# Reading a minibinder interface, one trial at a time

The target is a GMP phosphodiesterase delta subunit domain-containing protein from Heterotrichida, possibly a single domain of it.

Target sequence: MQQSITPETVLGFTEACNDFLCSLSDNIYDIRFGSFRIRDIENNRCLFEIERDFEEATEDTRLIQYSFPPEFLLLRSLGTSIHFSVGSLPASNFRMIERHYFRQNLLQSYDFTIDFMMPNSVNSHEFIYDLPALPKDMVIDMVGNPYETKSDSFFFVEDKLIMHVRAEYDYTGN

Starting design, a 78-residue minibinder: VKATLEFDDGSEVSFDFDLEKLAEEFTEEEFVEMLRKLRDNLRRRFGDLSPEDRERIRRALRYLRREFRRELRRARRR

Here is the predicted structure of the unmutated complex.
Amino acid sequence: MQQSITPETVLGFTEACNDFLCSLSDNIYDIRFGSFRIRDIENNRCLFEIERDFEEATEDTRLIQYSFPPEFLLLRSLGTSIHFSVGSLPASNFRMIERHYFRQNLLQSYDFTIDFMMPNSVNSHEFIYDLPALPKDMVIDMVGNPYETKSDSFFFVEDKLIMHVRAEYDYTGN
Amino acid sequence: VKATLEFDDGSEVSFDFDLEKLAEEFTEEEFVEMLRKLRDNLRRRFGDLSPEDRERIRRALRYLRREFRRELRRARRR
Repeated sequence: MQQSITPETVLGFTEACNDFLCSLSDNIYDIRFGSFRIRDIENNRCLFEIERDFEEATEDTRLIQYSFPPEFLLLRSLGTSIHFSVGSLPASNFRMIERHYFRQNLLQSYDFTIDFMMPNSVNSHEFIYDLPALPKDMVIDMVGNPYETKSDSFFFVEDKLIMHVRAEYDYTGN
Repeated sequence: VKATLEFDDGSEVSFDFDLEKLAEEFTEEEFVEMLRKLRDNLRRRFGDLSPEDRERIRRALRYLRREFRRELRRARRR
């Protein structure tokens, strides 16, 4: 008997993954991410924007390095709008669990669900990220140690893991 | 404020800090500690830096510290 990765599995993790928990071929729904925008909800200002086509993920595109200015860590809430496309299979209970860590410290866990997505559709959704209140000494360490802040984004359809994206963060504005 | 370092091998590192926002939350001592951690990280990441590259790092971080101190003085006058 082989255990599959479930939402309960990843909610128990205490540190960032060192490898991917699923293969590219597990994305049987052919979900592809396109353009996304991040806004500061308090001020309704756009902070970051990427325009891109819906492209098939590769091993290189599922490990991402982000760079933000250090004041990003002082914000209270972000609205992240993302465009994504769905392949020929309908997707029920599409759930993203995203966990952020600095070294061995879980900073925040996010859990978002879209009940149903039509096959052969293009969707836009805004996820509200309430940012953790970080101690000042941790913010200093995070800015001073680029790429030691990490996240895992796990995507499930009907509680089956279909995609895993890993990210590393630079907070110097590089 | 933005600071860009170009190393002897042609690689670049830049910093882009909103000093007004940072000065609302951090003291000069806390900001200097942030800069010291950045210096140490750069030395680890780039290995055996030339004396000229070490001076480039020092100069950039001194500039950022000076600009932060100016922002603290502006904030005190408000």

All structures and binding effects here are computed, not measured, and may be mistaken.

The binder's second strand runs along target T172 to N174, with a backbone hydrogen bond between binder D16 and target T172. Binder F17, D18 and the first helix lie against target P70, E71 and L74. Binder F26 and the second helix cover the target helix spanning K136 to G144, where binder E30 and K37 form salt bridges with target K136 and D141, respectively.

Each trial modifies the working design, the best so far, and is compared with it.

## Trial 1: E33S

If E33S goes ahead, the working design is predicted to remain by far the better binder. Binder E33, in the second helix, rests against target I140, and with serine no reliable binding pose emerges. Serine is shorter and less favorable in helices, though one lost contact hardly explains so large an effect. E33 stays.

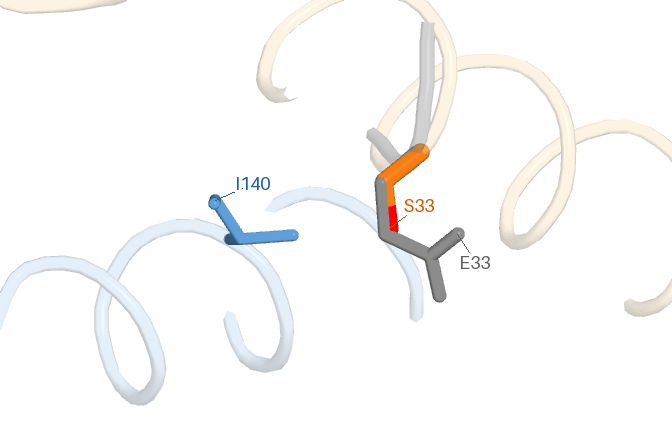
E33S beside target I140, with the old side chain gray, the new one orange and target residues blue. The close-ups each come from a single predicted structure, whose polar contacts are dashed; a bond that most other predictions lack is treated as absent in the text.

## Trial 2: F26A

F26A is evaluated next, and the result is a much looser predicted binder. From the loop between the first two helices, binder F26 reaches target L74, K136, V139 and I140. The alanine variant finds no convincing pose, probably because a methyl group cannot cover this largely hydrophobic patch. F26 stays.

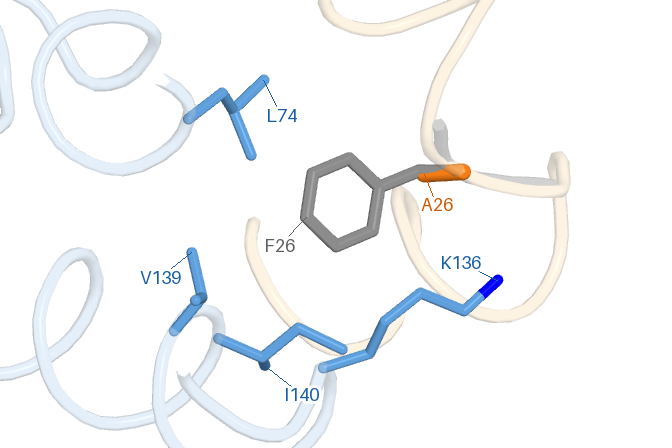
F26A, laid onto the earlier pose, with target L74, K136, V139 and I140.

## Trial 3: A3K, E12R, F15L, G47R

Introduced together, A3K, E12R, F15L and G47R are roughly neutral for predicted binding. Binder positions 3, 12 and 47 make no lasting target contact before or after. On the second strand, leucine meets target T172 as phenylalanine does, suggesting that this contact needs no aromatic ring. The working design is unchanged.

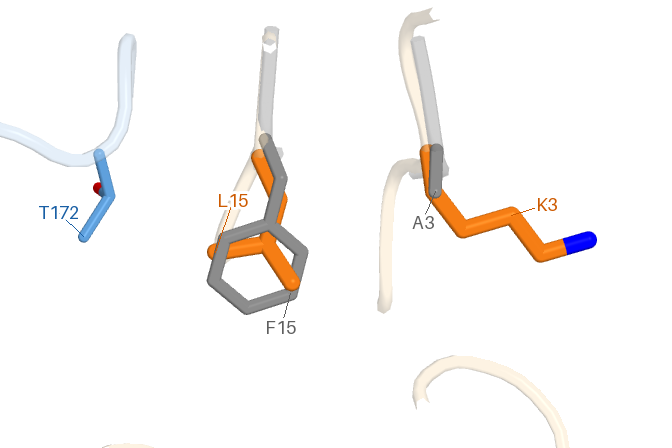
F15L and A3K, shown with target T172.

## Trial 4: F17V, L22F, E30K, E33L

Applying F17V, L22F, E30K and E33L yields a far looser binder in the model. The pose shifts: binder positions 17 and 22 leave target P70 for the stretch from M118 to S121, while positions 30 and 33 lose steady contact. Lysine at 30 would repel target K136, its former salt-bridge partner, but no single change can be blamed. All are dropped.

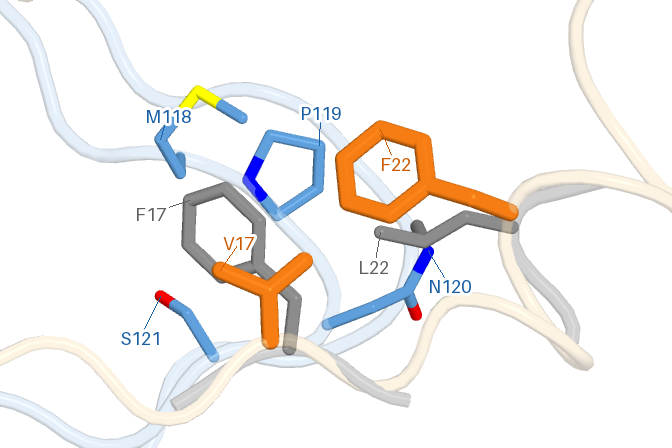
L22F and F17V near target M118, P119, N120 and S121, with the old binder laid onto the new pose.

## Trial 5: S14T, E33M, L38H, N41F

In the variant carrying S14T, E33M, L38H and N41F, predicted recognition of the target is much poorer. The binder relocates, with its T14 hydrogen-bonding to target S124 and its F41 lying against target I114, D115 and H125. Binder L38 originally covers target V143, G144 and T172, whereas histidine only grazes target F116. A polar ring may suit the original patch badly, though the changes cannot be separated. None is kept.

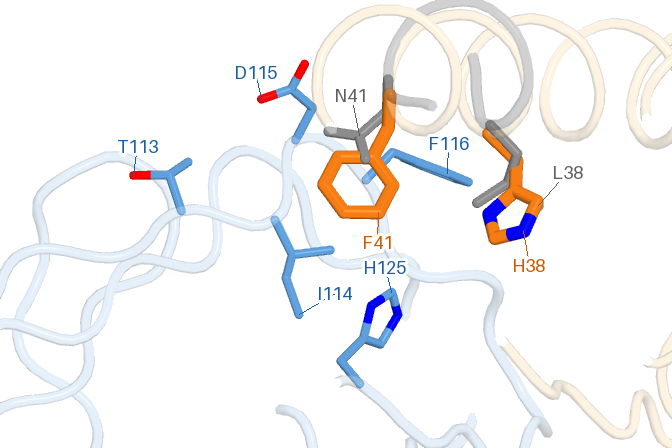
N41F and L38H near target I114, D115, F116 and H125, with the old binder laid onto the new pose.

## Trial 6: K21M, L22E

With K21M and L22E in place, the variant is expected to fall far behind the working design. Both first-helix positions abandon target E71 for N120 in a different pose. The pair removes a positive charge near target E71 and puts a negative one where leucine touched target P70, plausibly making that site unwelcoming. Both are discarded.

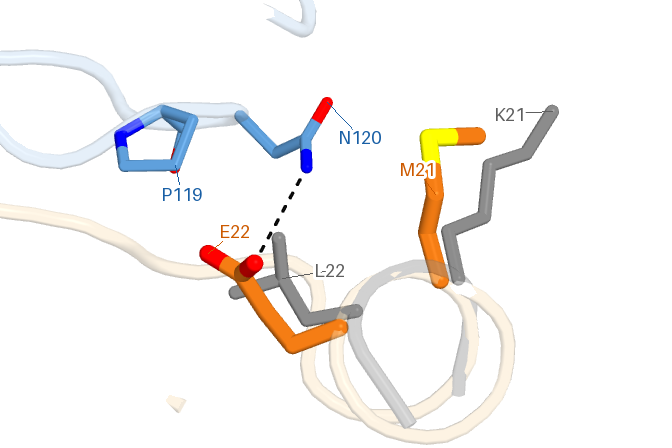
L22E and K21M near target P119 and N120, with the old binder laid onto the new pose.

## Trial 7: S14T, D16N

The pair under evaluation is S14T and D16N, and it gives a tighter predicted binder. Binder T14 retains the backbone hydrogen bond to target N174, though serine's additional bond disappears, and binder N16 meets target T172 and G173 as aspartate did. The contacts do not explain the gain. Threonine's preference for strands or the removal of a negative charge might contribute. Both changes enter the working design.

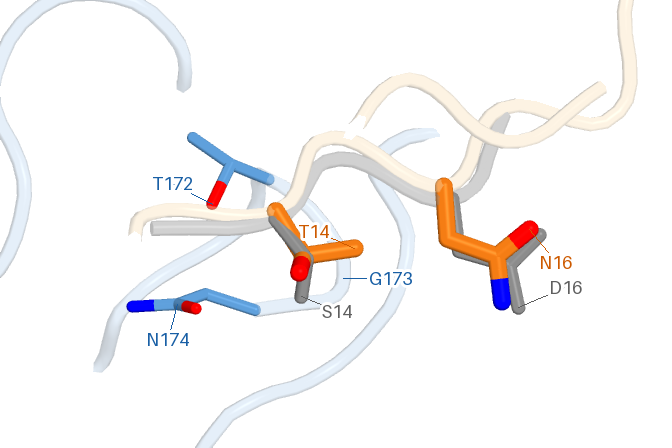
D16N and S14T alongside target T172, G173 and N174.

## Trial 8: F26I, N41L

Introduced into this binder, F26I and N41L are a major setback for predicted binding. No dependable pose remains. Binder N41, in the second helix, only brushes target G144 to P146, so suspicion falls on position 26, where branched isoleucine may lack the ring's reach. This trial alone cannot establish that, and neither change is kept.

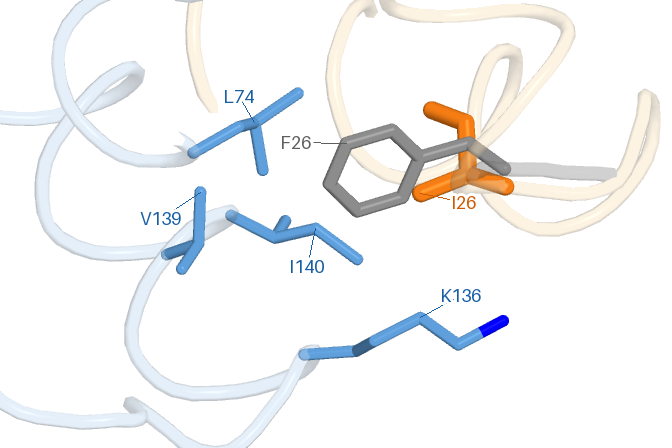
F26I, laid onto the earlier pose, with target L74, K136, V139 and I140.

## Trial 9: T14Q, K21F, E25H, F26M

T14Q, K21F, E25H and F26M together yield a much weaker predicted binder. Binder Q14 and H25 preserve their backbone hydrogen bonds, though position 25 lets go of target L74. Binder F21 spreads over target E71, L74 and L75 and removes a like-charge pairing with target R45. Binder M26, however, holds only target I140 of the phenylalanine's patch, a likely but unproven cause of the decline. The set is dropped.

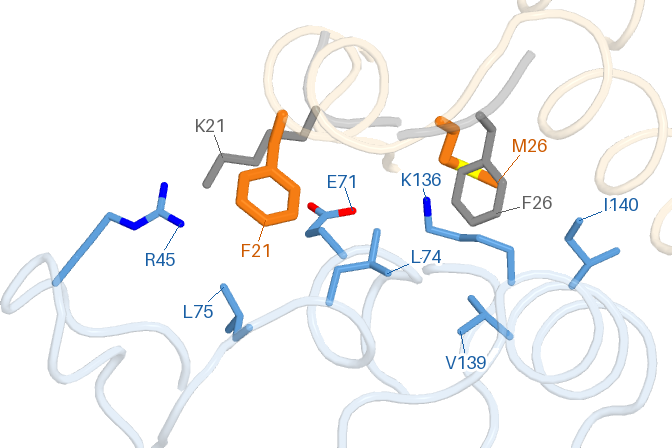
F26M and K21F among target R45, E71, L74, L75, K136, V139 and I140.

## Trial 10: F17M, D18F, M34L, N41Q

With F17M, D18F, M34L and N41Q, computed recognition of the target is essentially intact. Binder M17 keeps target P70 but loses T172, and binder F18 stays against target E71 without aspartate's repelling charge. Binder L34 still covers target I140 and V143, while binder Q41 settles against target G144 and P146. The backbone bond from binder N16 slips from target T172 to G173. Gains and losses may cancel, and the working design stands.

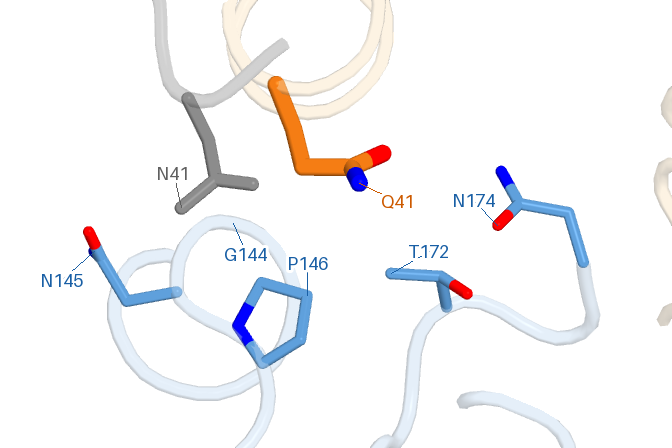
N41Q with target G144, N145 and P146.

## Trial 11: F17W, L22V

If F17W and L22V are made, the working design is predicted to outperform the variant by a wide margin. Binder W17 adds contact with target V143 and a hydrogen bond to the target T172 backbone, but neighboring binder N16 loses its hold on target T172 and G173. Binder V22 no longer reaches target P70. The larger ring may displace the strand, or valine may be too short. Neither is retained.

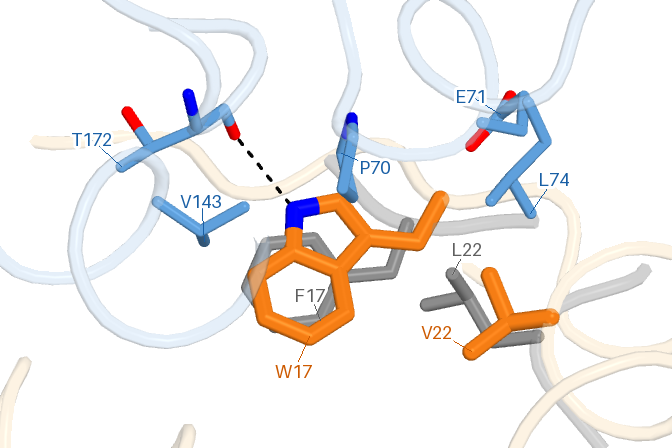
F17W and L22V with target P70, E71, L74, V143 and T172.

## Trial 12: N41L

Evaluated alone, N41L gives a binder predicted to be about as tight as the working design. Leucine rests on target P146, but binder T14 loses its bond to target N174 and binder N16 shifts its backbone bond to target G173. The change is not adopted. Its neutrality points to F26I as the main problem in trial 8.

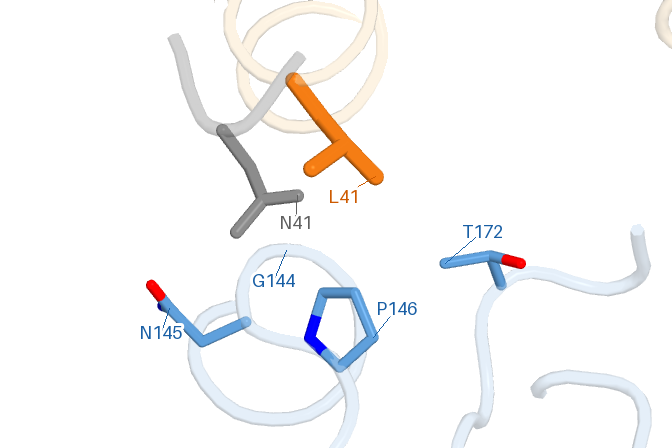
N41L with target G144, N145, P146 and T172.

## Trial 13: K37E

K37E is a severe setback for modelled binding. Binder K37, in the second helix, lies across target I140 and G144 and forms a salt bridge with target D141. Glutamate gains a hydrogen bond to target N145, but loses target I140 and places like charges together at target D141. Turning attraction into repulsion probably outweighs the new bond. K37 stays.

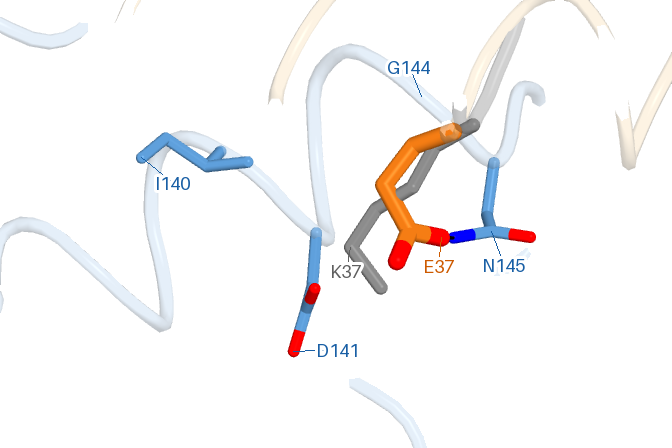
K37E with target I140, D141, G144 and N145.

## Trial 14: D18G

D18G, applied to this binder, yields tighter predicted binding. Binder D18, in the loop before the first helix, holds its negative charge near target E71. Glycine removes that repulsion and keeps the backbone hydrogen bond. Phenylalanine also removed the charge in trial 10 without a net gain, so the accompanying changes may have masked a benefit, or glycine's flexibility may matter too. D18G joins the working design.

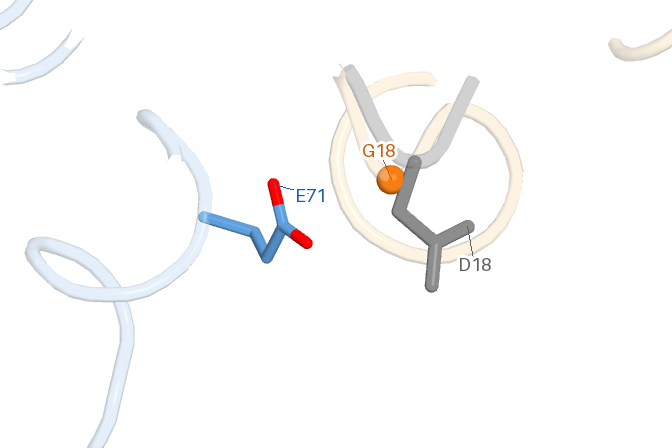
D18G beside target E71.

## Trial 15: K21P, E25V, G47P, R77A

In the variant with K21P, E25V, G47P and R77A, predicted recognition is better. Binder P21 touches target E71 but gives up lysine's contact with L74. Binder V25 keeps target L74 and the backbone bond to target K136, and now packs against that lysine too, while binder F26 loses target L74. Binder positions 47 and 77 remain outside the interface. Valine's packing or proline's rigidity could help, but no change is isolated. All are carried forward.

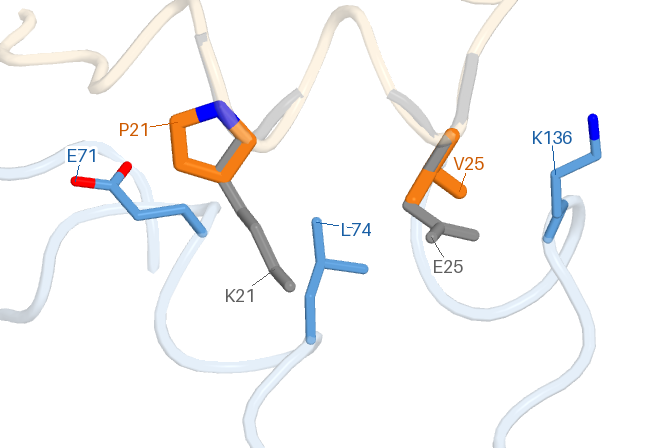
E25V and K21P with target E71, L74 and K136.

## The resulting design

The best design combines S14T, D16N, D18G, K21P, E25V, G47P and R77A. It is predicted to bind far better than the starting design, with a confidently modelled interface.

Final sequence: VKATLEFDDGSEVTFNFGLEPLAEVFTEEEFVEMLRKLRDNLRRRFPDLSPEDRERIRRALRYLRREFRRELRRARAR

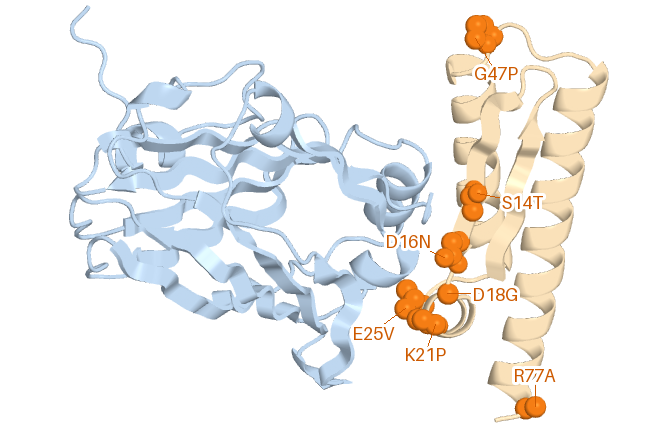
The final complex, with the target pale blue, the binder pale orange and side chains that differ from the start as orange spheres.

## What this target wants from a binder

Along the target helix from K136 to G144, the predictions favor phenylalanine at binder position 26, glutamate at 33 against target I140, and a positive side chain at 37 facing target D141. Replacing F26, shortening E33 to serine and reversing the charge at 37 are all disfavored. Binder E30 and hydrophobic residues at 34 and 38 complete this surface, although they are never tested alone.

Near target P70 and E71, the models favor hydrophobic residues at binder 17 and 22, glycine over aspartate at 18, and, as part of a set, proline at 21 and valine at 25. Every variant replacing L22 fares poorly, always alongside other changes. Acidic side chains close to target E71 are best avoided.

Along target T172 to N174, the predictions favor a strand making backbone hydrogen bonds, with threonine at binder 14 and asparagine at 16 as a pair. Binder positions 15 and 41 appear more tolerant, accepting leucine without a clear gain or loss.